Engineer: What surface of the target does the binder cover?

Analyst: A largely hydrophobic patch of strands, loops and a helix, edged with charged residues, on an Actinomyces bifunctional nuclease family protein, possibly a single domain of it. All structures and binding effects here are predictions from modelled interfaces, not measurements.

Engineer: The target sequence is MRPMRIVGVRSTATDDGLVAVLLEEGGPGMIAVPVTAREGLALSGMAQGMPPSWLDLLHRCLTAVRAQVIGGLVEVGPDGELLASLELTAGDGQAPLVHCTPGEAIVFASQTELGIRVSDRLLAQQGVDLGEPSVHETVARMRDQLQGARVDDFLP

The starting design, a 76-residue minibinder, is SEKEDYKALIEFLIEFFGKDKEIMKQFLRNFLKKNGIPVDEDLVEAKASEIVEKDMSPDEIMEILEAMVEKFKAEQ

Folding the sequences together gives this model.
């Protein structure tokens, strides 16, 4: 798993979608993760020190049951779909994973102890390597990720 | 060529994300590493800020990259 830093949220060329841009800490990797408008709003607010009230309520609820979100994972499934989980600690010492959307993982875990981490396989398959530009393939892959393979194209 | 590859990557990044300082900083860090130049974060910040504030074209950005390589070679 590779630790990532969120740069922010950007509009795609279609104006229908938003992406969270993640940069690999200490490495050349970059990925763009599709997010919903609600998730994009939350991320923009958090960057300005204005987290959404529902996130604060969630943290208070978790604290009441002696749990907390400590990190988030984003991976790639066999069909190229993004898979995400939240890493929790529980009061009984267990460390459960909670399945979620990639945007949820980024929102809930971006300011946690472990932060957002992505799999090596996700970076290899869908990332951009800023240190080794293979221009035609890199451009084609990123365009597909930003315009043709949006998460909402695969939701019921 | 490698120069044309870097320019095309810069054009792509600007097209999809605009002139974003954090993306430009990451691009500069990796360019310097690839060329064996020690990464000076103050220099990276200054050049990324200049690129964004002056709304530099991809050709102007390439000139900055070439100047950084030439300066490093001259100091060896």
């Amino acid at each position: 798993m590779r630790p990532m830093r969120i740069v922010g949220v950007r509009s795609t060329a279609t104006d229908d979608g938003l992406v969270a841009v993640l940069l690999e800490e200490g490495g050349p990797g970059m990925i763009a993760v599709p997010v919903t408008a609600r998730e994009g709003l939350a991320l923009s607010g958090m960057a300005q020190g204005m987290p959404p009230s529902w996130l604060d309520l969630l943290h208070r609820c978790l604290t009441a049951v002696r749990a907390q979100v400590i990190g988030g994972l984003v991976e790639v499934g066999p069909d190229g779909e993004l898979l995400a989980s939240l890493e929790l600690t529980a009061g009984d010492g267990q460390a459960p994973l909670v399945h979620c959307t990639p945007g949820e993982a980024i929102v809930f875990a971006s300011q946690t102890e472990l932060g957002i981490r992505v799999s090596d396989r996700l970076l290899a398959q869908q990332g951009v390597d800023l240190g080794e530009p293979s221009v035609h393939e890199t451009v084609a892959r990123m365009r597909d990720q930003l315009q043709g393979a949006r998460v909402d194209d695969f939701l019921p | 060529s490698e120069k044309e590859d870097y320019k095309a990557l810069i054009e792509f990044l600007i097209e999809f994300f605009g002139k974003d300082k954090e993306i430009m900083k990451q691009f500069l860090r990796n360019f310097l590493k690839k060329n064996g130049i020690p990464v000076d974060e103050d220099l990276v910040e200054a050049k990324a800020s200049e690129i964004v504030e002056k709304d530099m074209s991809p050709d102007e950005i390439m000139e900055i990259l070439e100047a950084m390589v030439e300066k490093f070679k001259a100091e060896q």

Taking that as the parent, what is the expected binding outcome of the replacement Q26H?

Analyst: Likely improved, and it becomes the parent. Gln26, in the binder's second helix, lies against the target's Leu23 and Leu130 and hydrogen-bonds to the backbone of Glu24 and Gly27. Histidine keeps both leucines, adds Pro28 and bonds to the backbone of Gly27 and Gly29. Its flat, polar ring seems suited to doing both jobs.

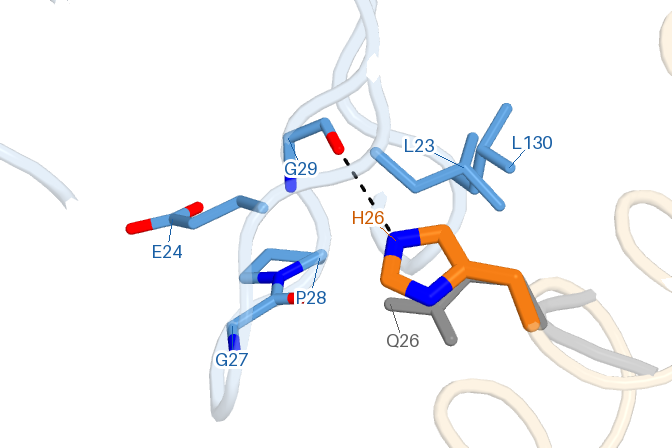
Q26H near the target's Leu23, Pro28, Gly29 and Leu130, with the old side chain gray, the new one orange and target residues blue. Only one of the repeated predictions is pictured each time, with dashes for its possible hydrogen bonds; the text counts only contacts that most of the models share.

Engineer: Is the F27D candidate going to bind worse?

Analyst: Yes, it is predicted to. The binder's Phe27 only grazes the target's Leu130, yet aspartate leaves no reliable pose. The ring may support the binder's fold, or a charge may be unwelcome beside that leucine.

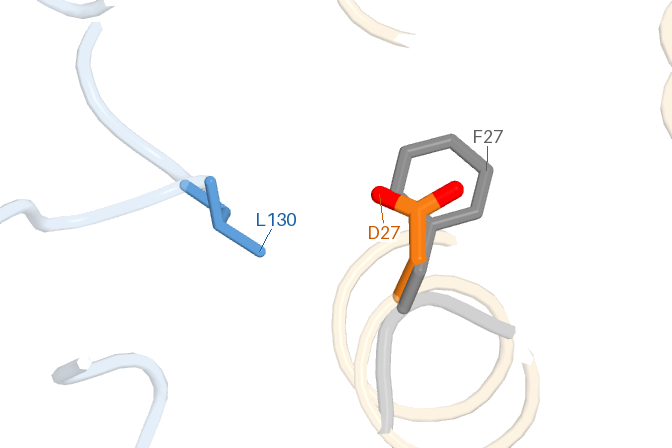
F27D beside the target's Leu130.

Engineer: Would binding be better or worse after L13A?

Analyst: Worse, the predictions say. Leu13, in the binder's first helix, rests on the target's Met30 and Leu130. With alanine the complex cannot be modelled confidently, perhaps because a methyl group leaves that hydrophobic space unfilled.

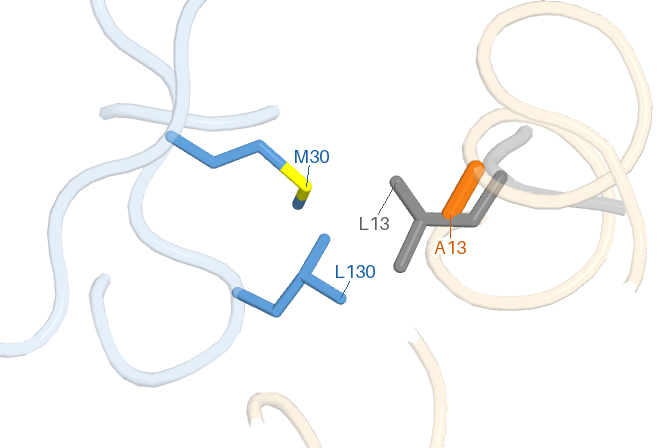
L13A with the target's Met30 and Leu130.

Engineer: What is expected of E2Q?

Analyst: Likely comparable binding, so the parent stays. Near the binder's N-terminus, either residue just brushes the target's Pro133, and the charge appears unimportant.

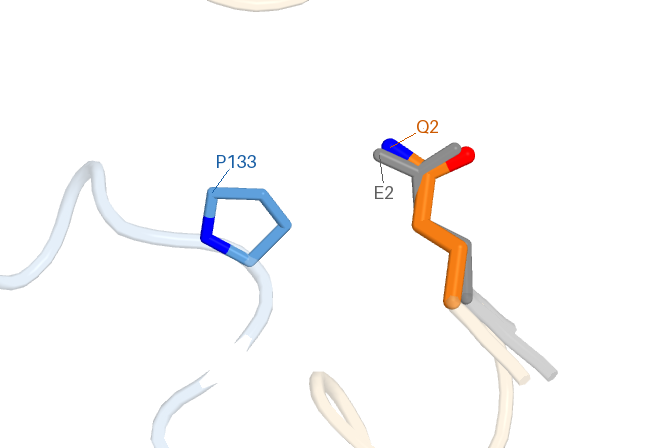
E2Q beside the target's Pro133.

Engineer: Does H26I weaken binding?

Analyst: Yes, greatly, by prediction, and no dependable pose emerges. Isoleucine cannot make the side-chain hydrogen bonds that glutamine and histidine offer the target's backbone, and its branched shape may also fit poorly.

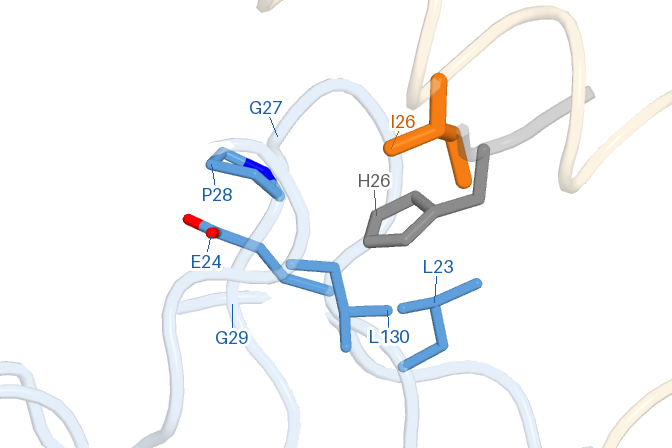
H26I among the target's Leu23, Gly27, Pro28, Gly29 and Leu130.

Engineer: Better or worse with I23V?

Analyst: Far better in the model, and it is the new parent. Both side chains, in the binder's second helix, lightly touch the target's Val7, Val21, Leu23 and Met30, so local contacts don't explain it. Elsewhere, the binder's Asp5, Tyr6 and Ala8 gain packing on the target's His136, Val135 and Val139, respectively. The binder's Glu15 and Asp20 lose their salt bridges to Arg143 and Arg10, and Phe16 leaves Arg143. The smaller residue may let the helices settle differently.

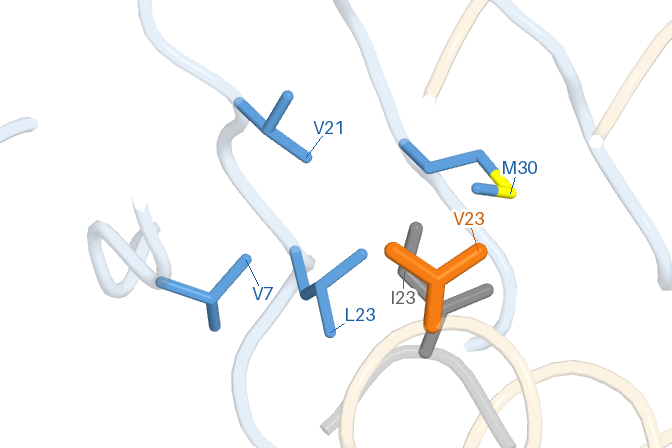
I23V with the target's Val7, Val21, Leu23 and Met30.

Engineer: How is F17N expected to compare with that parent?

Analyst: Likely severely impaired. The binder's Phe17 nestles among the target's Val21, Met30, Ile31, Ala32 and Val128. Asparagine makes only a backbone hydrogen bond to Arg10, and the binder shifts, its Asp5 and Tyr6 moving to the target's Pro133. The ring probably anchors the pose.

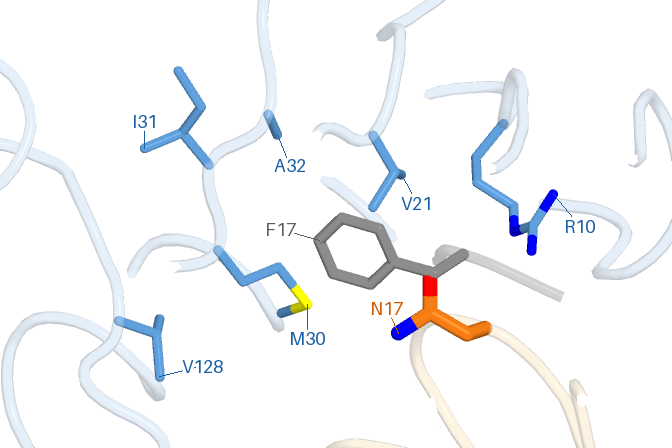
F17N with the target's Arg10, Val21, Met30, Ile31, Ala32 and Val128.

Engineer: Will the D5N candidate bind worse?

Analyst: Yes, much worse, as computed. The binder's Asp5 sits against the target's Val135 and His136, while asparagine keeps only His136. The binder's Tyr6 and Ala8 also lose Val135 and Val139. The negative charge may help seat this end of the helix, though no salt bridge accounts for it.

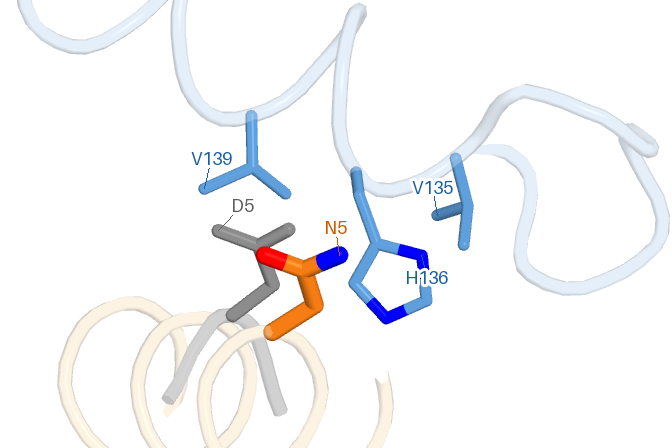
D5N near the target's Val135, His136 and Val139.

Engineer: Would F16K help or hurt?

Analyst: It is predicted to help, and the replacement is carried forward. The binder's Phe16 leans on the target's Leu146, with a backbone hydrogen bond to Arg10. Lysine instead lies against Ala32 and hydrogen-bonds to Gln145 and the backbone of Gln126, while the binder's Phe27 settles onto Leu130. A long, flexible chain with an amino tip seems to reach partners the ring cannot.

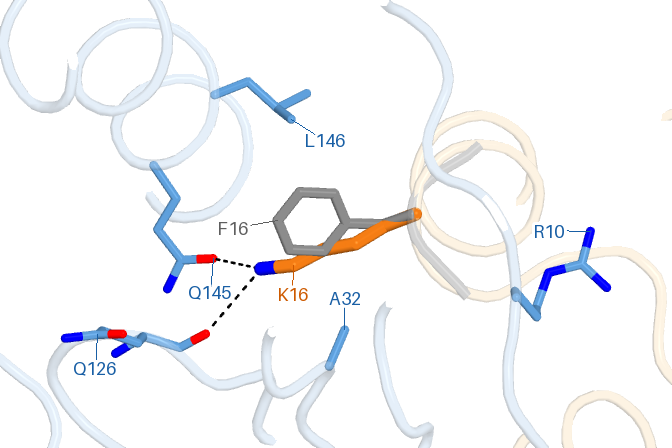
F16K with the target's Arg10, Ala32, Gln126, Gln145 and Leu146.

Engineer: What is the outlook for F27K?

Analyst: Predicted binding falls sharply. The binder's Phe27 now packs against the target's Leu130, and lysine yields no trustworthy pose. Both charges fare poorly here, which suggests a need for hydrophobic bulk.

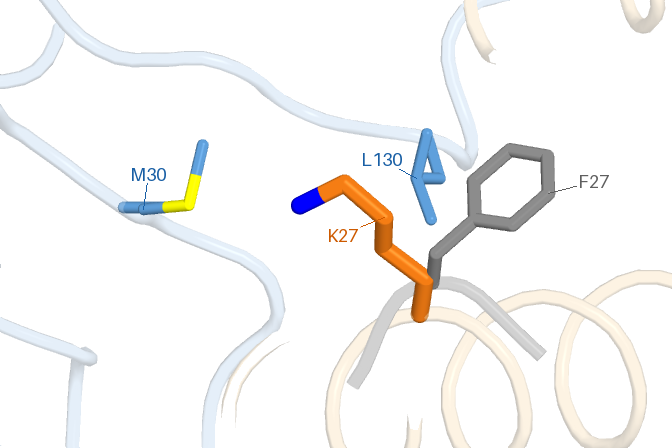
F27K near the target's Met30 and Leu130.

Engineer: Is E22D going to cost any binding?

Analyst: No, it should bind about equally, and the parent stands. In the binder's second helix, either acid forms a salt bridge with the target's Arg5 and rests on Val7, so the shorter reach appears sufficient.

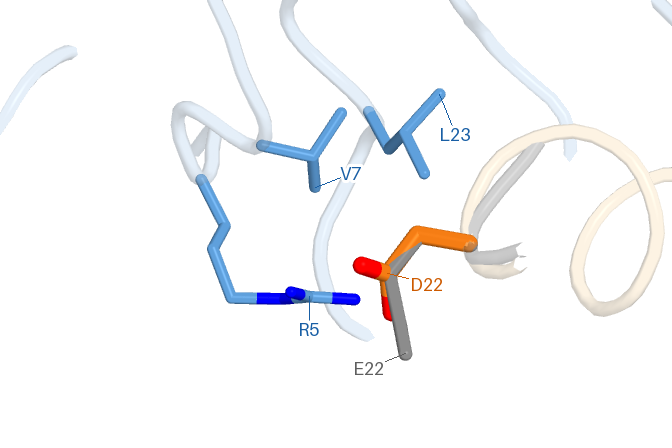
E22D with the target's Arg5, Val7 and Leu23.

Engineer: Stronger or weaker after L13H?

Analyst: Far weaker, in the prediction. Histidine keeps the target's Met30 but loses Leu130, and the binder's Lys16 trades Ala32 for Met142. Taken with alanine, this suggests the site needs both leucine's size and its nonpolar character.

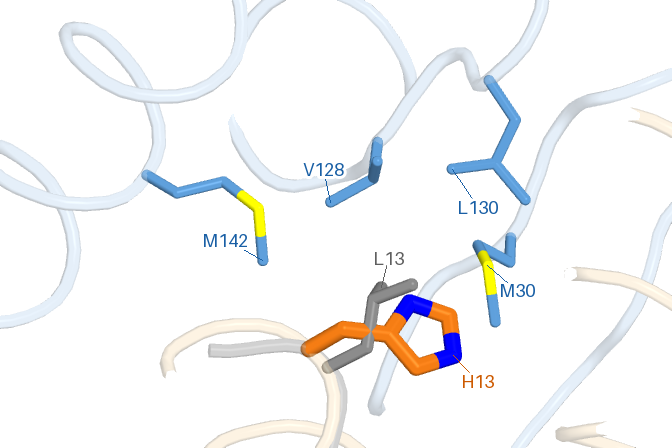
L13H among the target's Met30, Val128, Leu130 and Met142.

Engineer: What outcome is expected for K34V?

Analyst: Likely similar to the parent, which is retained. The binder's Lys34 hydrogen-bonds to the backbone of the target's Glu132, whereas valine leans on Gly131. That bond appears replaceable.

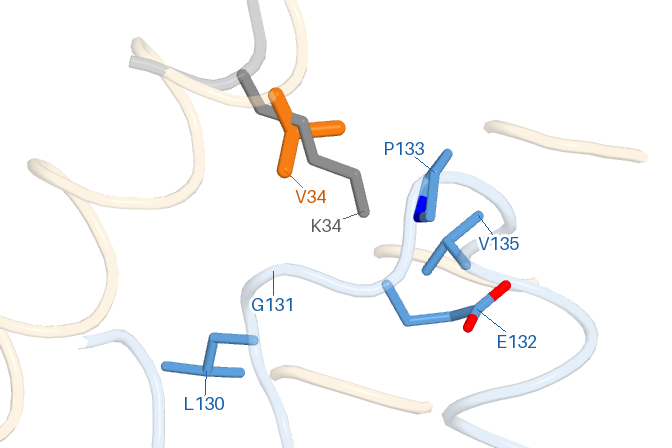
K34V beside the target's Leu130, Gly131, Glu132 and Pro133.

Engineer: Does E15Q bind worse?

Analyst: No, about equally by prediction, so it isn't kept. The binder's Glu15 only skims the target's Arg150, and glutamine skims Arg10 and Leu146. With no salt bridge here in this parent, there is probably little to lose.

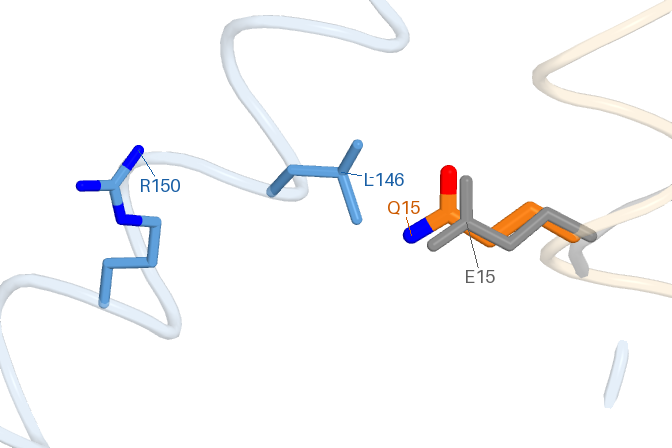
E15Q near the target's Leu146 and Arg150.

Engineer: Would D20N make it better or worse?

Analyst: Neither, it is expected to be similar, and the parent is unchanged. Asp20, in the loop between the binder's first two helices, hardly reaches the target's Val7. Asparagine hydrogen-bonds to that valine's backbone, but the binder's Phe27 slips off Leu130, possibly offsetting the gain.

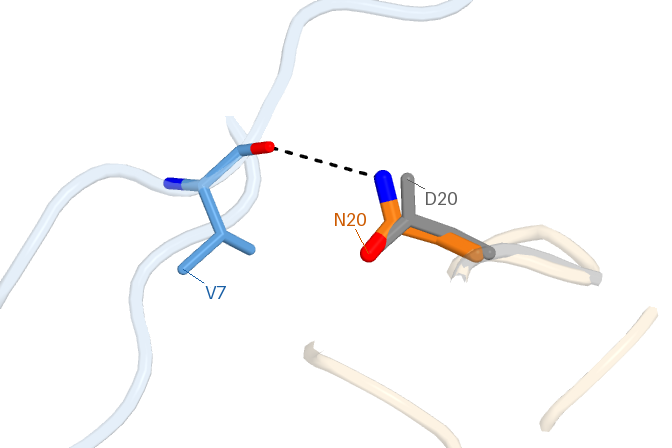
D20N beside the target's Val7.

Engineer: And the expected result of K16H?

Analyst: Likely impaired. Histidine rests on the target's Leu146, as phenylalanine does, giving up lysine's contacts with Ala32, Gln126 and Gln145. Lysine's reach and charge probably matter more than polarity alone.

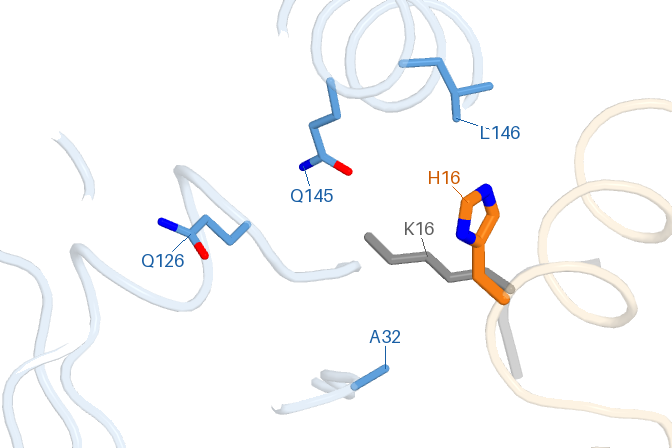
K16H with the target's Ala32, Gln126, Gln145 and Leu146.

Engineer: Which design comes out best overall?

Analyst: The one carrying Q26H, I23V and F16K, with a confidently modelled interface and far better predicted binding than the start. Its sequence is SEKEDYKALIEFLIEKFGKDKEVMKHFLRNFLKKNGIPVDEDLVEAKASEIVEKDMSPDEIMEILEAMVEKFKAEQ

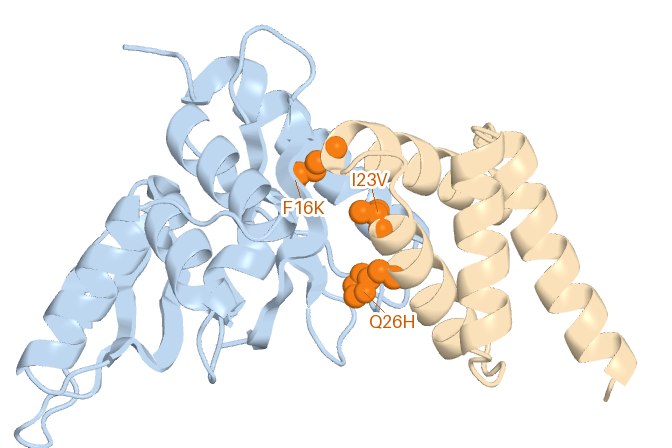
The final complex, with the target pale blue, the binder pale orange and side chains that differ from the start as orange spheres.

Engineer: So what does this target want from a binder?

Analyst: The predictions favor a hydrophobic center, with the binder's Leu13, Phe17 and Phe27 covering the target's surface around Met30 and Leu130, and valine over isoleucine at binder position 23. The binder's Phe12 also packs on the target's helix, though no candidate tests it.

Around that center, they favor histidine at binder position 26 for packing plus backbone hydrogen bonds, lysine at 16 to reach the target's Gln126 and Gln145, and aspartate at 5 beside Val135 and His136. Either acid serves at binder position 22, opposite the target's Arg5, and positions 2, 15, 20 and 34 tolerate the replacements tried.

They disfavor small or polar side chains at binder positions 13 and 17, charges at 27, isoleucine at 26, rings at 16 and asparagine at 5.